Side-chain swaps in a minibinder against a Streptococcus lantibiotic-modifying protein

The target was a lantibiotic-modifying protein from Streptococcus, or possibly one domain of it.

Target sequence: MTIRTTHTYEYQYSLLFGDAGYLWLLLHLFSISKNQYYLQLANVTAKKLIENYDTLEEIDFALGKSGVLLPLIKYYQFTNDNTLKTFIHNSIWGNLSLFPTKRYSQRKHFRL

Starting binder sequence: MKELIRKFLLAYYDYNEEMKIRYEKMAKKVEKENPELAKEYASIAAMLQMLMSMSDELLDEVDSQ

This is the structural model for those sequences.
């Protein structure tokens, strides 16, 4: 028996974040190259993340649903897609109550 | 929508930072008796630092618009 199932589950979670990391990379490549092919791949990848969002466990908040939102927010900033806006709005709203608020609301070095 | 995104990114950054510190402490606590577990905890802390960096980058992008 391969260790694929156990390591794949941790790497599947990293692979889900890996798909999120892939989206982040695609958006970076688009921003520096302006090559629309990267944005087309980003669209496909973003749809896959959205379709699988509800299957993600909330057990690991650092790498779970909240982590997937980072590249989706970045993608939203390029597209202003209303469906994506609604998804992000609802997802952020659902996650904000889980985090401590205002403990470090002031970023010391680079904010305001 | 911008303010909601900023609020999320700041909360996410702060939470990951707190968790990173916890995992760094846990790694130190067990490193002599269980070095493999210490490596796992250190790897988790490194991933949390990466998430903090991504949040910080995205905050800069949001603020530049």
């Amino acid at each position: 028996m391969t260790i694929r199932t156990t390591h794949t589950y941790e790497y599947q979670y990293s692979l889900l974040f890996g798909d999120a990391g892939y989206l982040w990379l695609l958006l970076h490549l688009f921003s520096i190259s302006k090559n629309q092919y990267y944005l087309q791949l980003a669209n496909v990848t973003a749809k896959k993340l959205i379709e699988n969002y509800d299957t993600l466990e909330e057990i690991d908040f650092a790498l779970g649903k909240s982590g997937v939102l980072l590249p989706l927010i970045k993608y939203y900033q390029f597209t202003n897609d209303n469906t994506l806006k609604t998804f992000i709005h609802n997802s952020i709203w659902g996650n904000l109550s889980l985090f401590p608020t205002k403990r470090y609301s002031q970023r010391k070095h680079f904010r305001l | 929508m911008k303010e909601l995104i900023r609020k999320f990114l700041l909360a996410y950054y702060d939470y990951n930072e707190e968790m990173k510190i916890r995992y760094e402490k846990m790694a130190k606590k067990v490193e002599k008796e269980n070095p493999e577990l210490a490596k796992e905890y250190a790897s988790i802390a490194a991933m949390l630092q990466m998430l903090m960096s991504m949040s910080d980058e995205l905050l800069d992008e949001v603020d530049s618009q």

All structures and binding outcomes described here were predicted by computation rather than measured.

1. The first step applied L4→F + N16→E + D60→L to the starting binder. L4 had rested against target H89, I92 and W93, D60 had formed a salt bridge with target R111, and N16 had no steady partner. The variant was predicted to bind far worse, so the starting sequence remained the working design. No reliable pose emerged; crowding at position 4 or the missing salt bridge may have contributed.

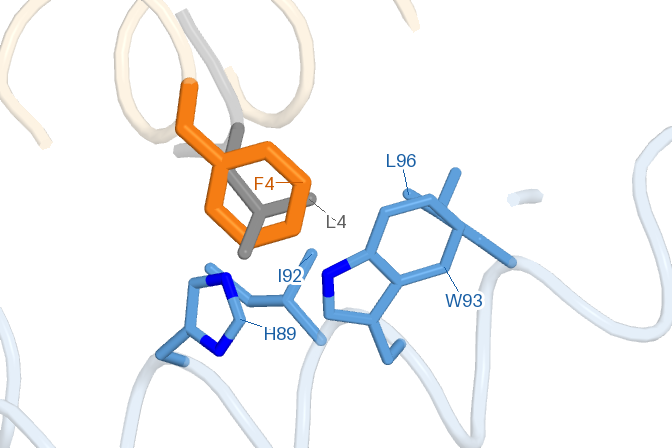
L4→F beside target H89, I92, W93 and L96, with the old side chain gray, the new one orange and target residues blue. Dashes in these pictures mark polar contacts in a single prediction; the text counts only contacts that most of the models share.

2. In L58→R + D63→E, binder L58 had touched target L70, I73 and K74, whereas D63 made no lasting contact. Predicted binding was far worse. The variant could not be placed with confidence, perhaps because arginine brought a positive charge against nonpolar side chains and a lysine.

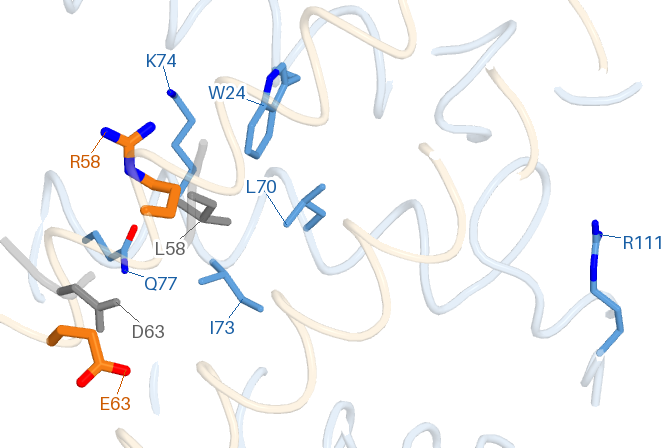
L58→R + D63→E with target L70, I73, K74 and R111.

3. The swaps M1→D + L58→D changed the same leucine and the binder's first residue, which had lain against target Y76, K85, I88 and H89. This pair was predicted to bind far worse. Its pose was uncertain, and either aspartate could have been costly to bury in place of a hydrophobic side chain.

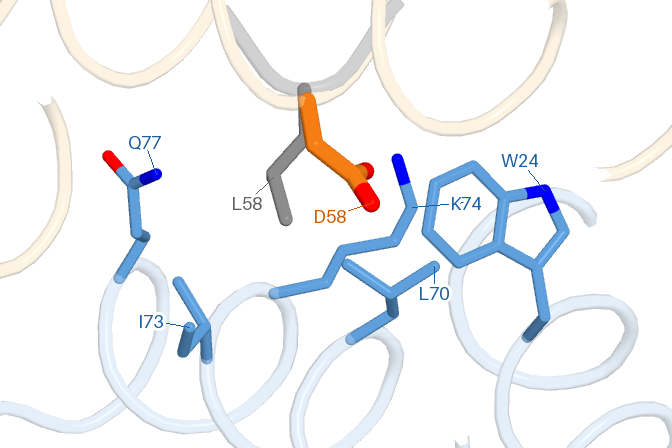
L58→D laid onto the earlier design's pose, near target L70, I73 and K74.

4. Next came E57→Y + L58→D + D63→Q. Binder E57 had paired with target K74, beside the patch covered by L58, while D63 had been free of the target. The combination was predicted to bind far worse and gave no dependable pose. Losing a salt bridge and the neighbouring nonpolar packing together was a plausible cause.

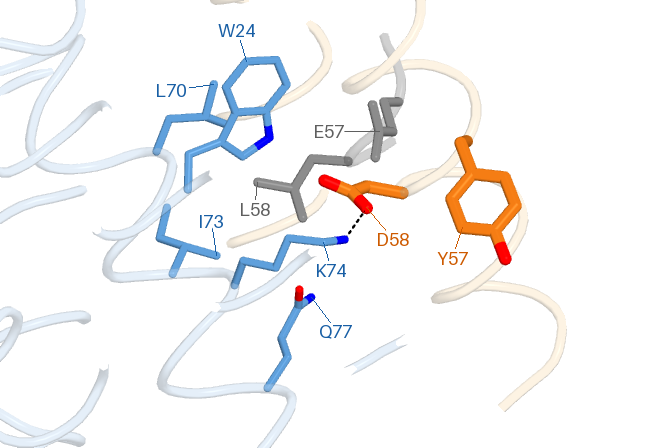
E57→Y + L58→D with target W24, L70, I73 and K74.

5. In F8→M + L10→S, binder F8 had sat among target S66, L69, I73, I92, N95 and F99, and L10 had no regular partner. A far worse binding prediction followed, with no trustworthy placement. Flexible methionine may have filled the ring's pocket poorly, although serine could also have weakened the binder's first helix.

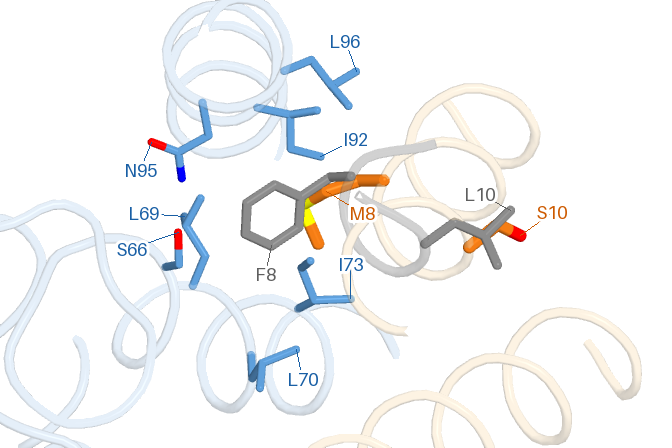
F8→M + L10→S with target S66, L69, I73, I92 and N95.

6. The swaps N16→H + V62→M involved peripheral binder residues: N16 lacked steady contact, and V62 only grazed target Q77. The variant was predicted to bind about as well as the working design and was not kept. H16 met target F61, and M62 still grazed Q77. Binder I5 gained target I92 while binder M1 lost target Y76, suggesting small changes that balanced out.

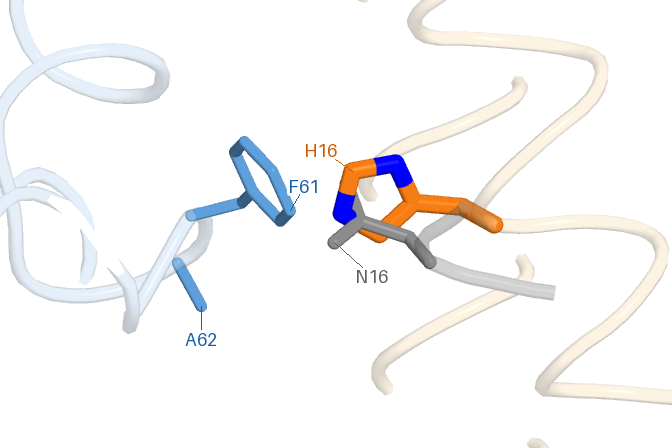
N16→H beside target F61 and A62.

7. In L48→Y + V62→L, binder L48 had no consistent contact, and V62 lay just within reach of target Q77. This variant was predicted to bind better and became the working design. Y48 leaned on target D60 and hydrogen-bonded to it, while L62 remained marginal. Binder Y12 and Y15 gained packing against target A62, though some contacts lapsed, including that of binder L58 with target I73. Tyrosine's reach and hydroxyl offered a likely explanation, but neither swap was tested alone.

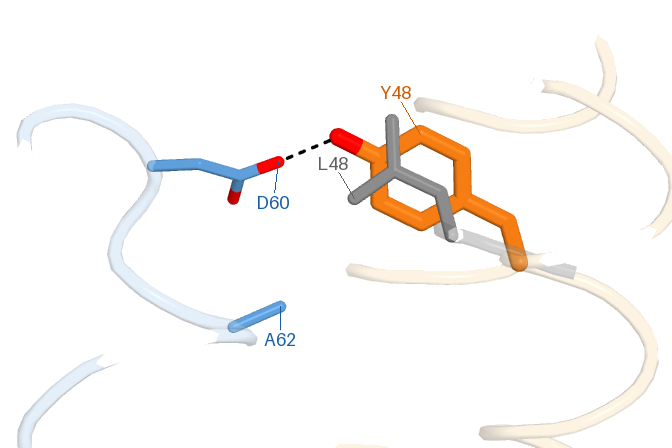
L48→Y beside target D60 and A62.

8. The next step made L4→K + F8→S. Binder L4 had contacted target H89, I92 and W93, and F8 had occupied the adjoining pocket lined by target L69, I73 and F99. Binding was predicted to be far worse than for the new working design. No pose was convincing, probably because a charged side chain and a small polar one matched this hydrophobic surface badly.

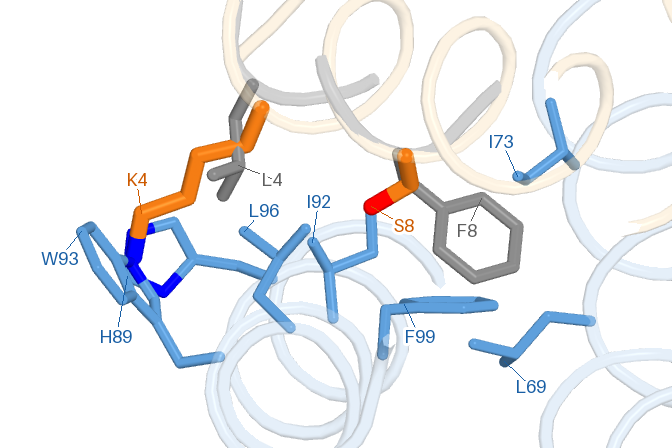
L4→K + F8→S laid onto the earlier design's pose, near target L69, I73, I92 and W93.

9. Before I5→V + E57→W, binder I5 had touched target I73 and Y76, and E57 had lain on target W24 while pairing with K74. The variant was predicted to bind worse. V5 retained only I73, and W57 only W24. The shorter side chain, the lost salt bridge or both could have accounted for the decline.

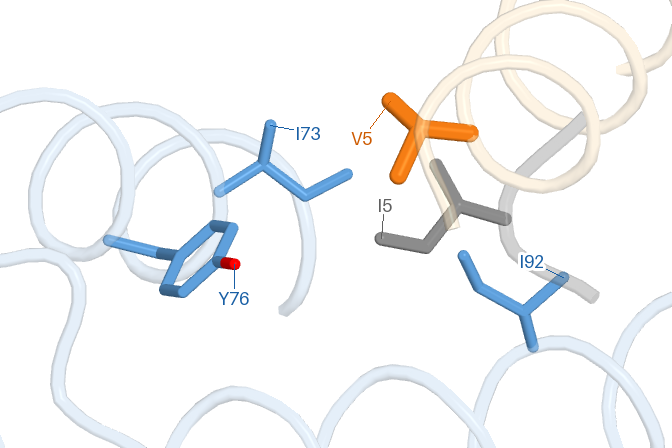
I5→V beside target I73, Y76 and I92.

10. The swaps E17→Y + L59→W replaced binder residues with no stable target contacts. Predicted binding was essentially unchanged, and the working design stood. Y17 found no partner, binder W59 and Y13 reached target F110, and binder L58 regained target I73. The extra packing apparently brought no net benefit.

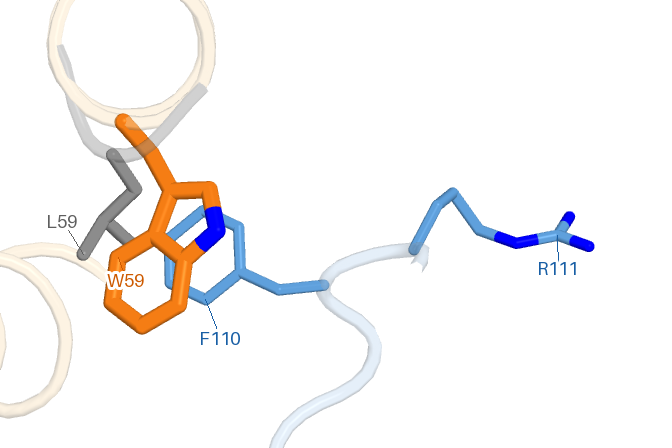
L59→W beside target F110 and R111.

11. In Y12→L + Y15→Q + E18→N, binder Y12 had hydrogen-bonded to the backbone of target A62 and touched S66, G67, L70 and F99. Binder Y15 had met target A62, F99 and P100, while E18 had no partner. The result was predicted to bind worse. L12 kept only L70, Q15 merely brushed target L98, N18 stayed unengaged, and binder Y48 lost its hydrogen bond. Removing both aromatic rings probably left this surface poorly covered.

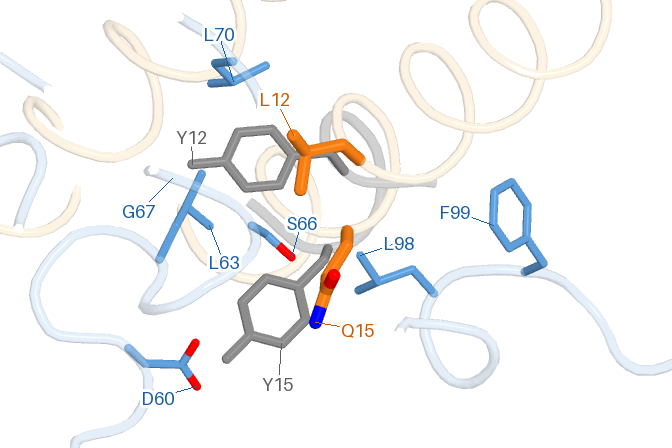
Y12→L + Y15→Q with target S66, G67, L70, L98 and F99.

12. The pair E17→R + L58→F changed a binder position outside the interface and the leucine resting on target W24, L70 and K74. It was predicted to bind much as before and was set aside. R17 made no steady contact. F58 gained target I73 and Q77 but left L70, and binder E57 lost its salt bridge. The ring seemed to be accommodated at some cost to its neighbour.

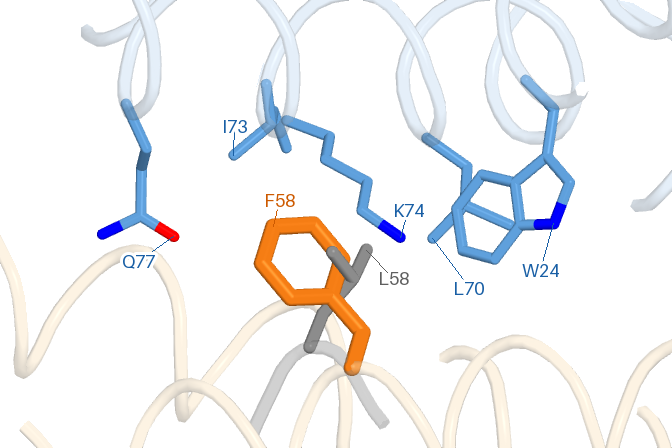
L58→F among target W24, L70, I73, K74 and Q77.

13. With Y12→N + Y15→I, the swaps fell on the binder tyrosines that had covered target A62 and F99. The prediction was for worse binding. Both new residues touched target F61, and I15 kept F99, but the hydrogen bond to A62 disappeared and binder F8 lost F99. The smaller side chains presumably could not reproduce the tyrosines' combination of packing and hydrogen bonding.

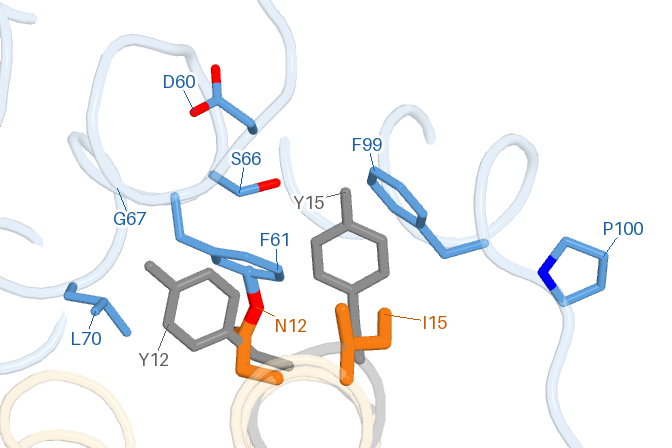
Y12→N + Y15→I with target F61, S66, L70 and F99.

14. This step combined Y12→L + M54→E + L58→I. Binder Y12 had bonded to target A62, M54 had contacted target L15, W24 and L70, and L58 had covered target W24, L70 and K74. The variant was predicted to bind far worse. L12 kept some packing without the hydrogen bond, E54 retained only W24, and I58 exchanged K74 for I73. A charge on the nonpolar patch may have compounded the loss of tyrosine, though the effects were not separated.

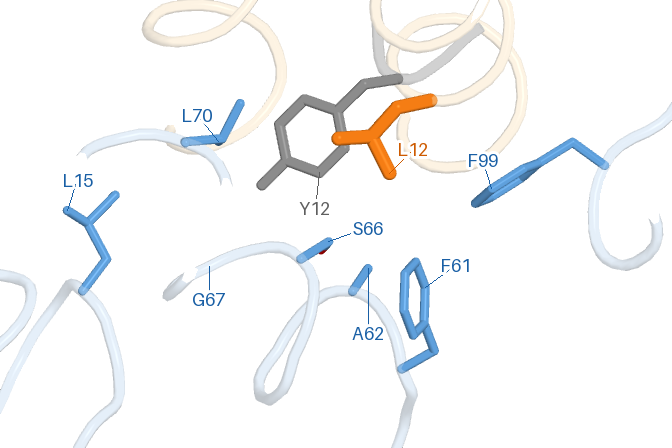
Y12→L near target A62, S66, G67, L70 and F99.

15. In L4→Y + E18→D + L58→Y, binder L4 had lain against target H89, I92 and W93, and L58 against target W24, L70 and K74; E18 was unengaged. Predicted binding worsened. Yet Y4 added target L96, Y58 hydrogen-bonded to target Q77 and the K74 backbone, and D18 stayed free. Binder M1, I5 and F8 lost target K85, Y76 and I92, respectively, so the larger rings may have displaced more useful packing.

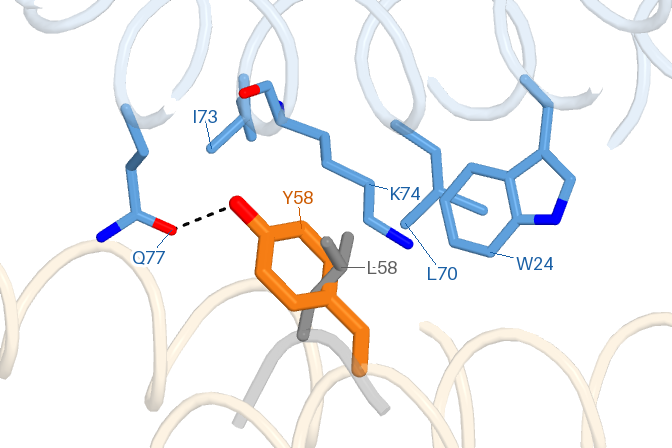
L58→Y among target W24, L70, I73, K74 and Q77.

16. The swaps F8→Y + E18→N + D56→L altered the binder's pocket-filling phenylalanine, the unengaged E18, and D56, which had skimmed target H109. The variant was predicted to bind better and became the working design. Y8 stayed among target L69, I73, I92 and F99 while adding hydrogen bonds to target N95 and the S66 backbone, and binder L9 gained target L70. N18 only grazed target K108, and L56 had no steady partner. The new hydroxyl was the likeliest contributor, although its effect was not isolated.

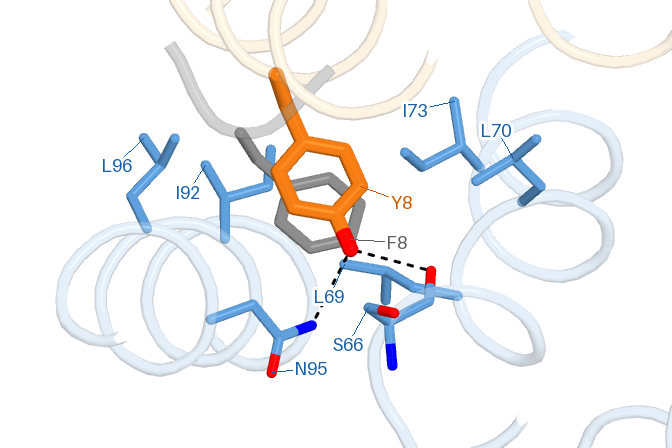
F8→Y among target S66, L69, I73, I92 and N95.

The best design overall came from step 16 and carried F8→Y + E18→N + L48→Y + D56→L + V62→L. It was predicted to bind far better than the starting binder, with a confidently modelled interface.

Final binder sequence: MKELIRKYLLAYYDYNENMKIRYEKMAKKVEKENPELAKEYASIAAMYQMLMSMSLELLDELDSQ

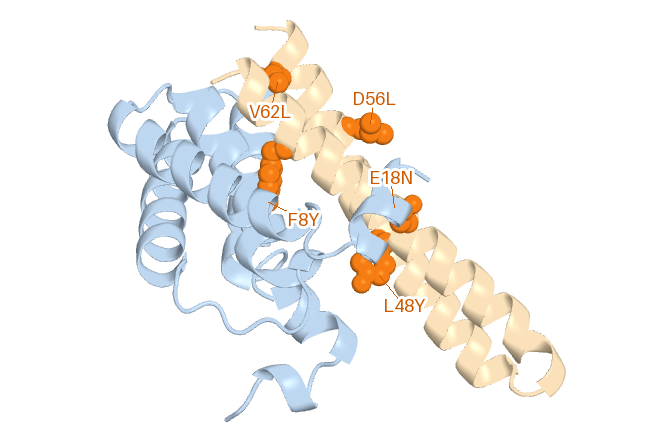
The final complex, with the target pale blue, the binder pale orange and side chains that differ from the start as orange spheres.

Taken together, the predictions favored hydrophobic coverage supplemented by well-placed hydrogen bonds. On the binder's first helix, this meant an aromatic residue at position 8, preferably tyrosine reaching target S66 and N95, and tyrosines at 12 and 15 around target A62 and F99. Nonpolar M1, L4 and I5 covered the target surface around I73, Y76, H89 and W93. On the second helix, the favored pattern was nonpolar M54 and L58 near target W24, with phenylalanine tolerated at 58, and acidic E57 and E61 paired with target K74. Tyrosine at 48 accompanied an improvement, but its bond to target D60 was absent from the final model, leaving its role uncertain.

The predictions disfavored variants with charge at binder positions 1, 4, 54 or 58, without rings at 8, 12 and 15, or with a bulky ring at 4. Because swaps always came in groups, these preferences remained inferences. Added contacts tended to bring no predicted gain when they lay at the periphery or displaced established packing.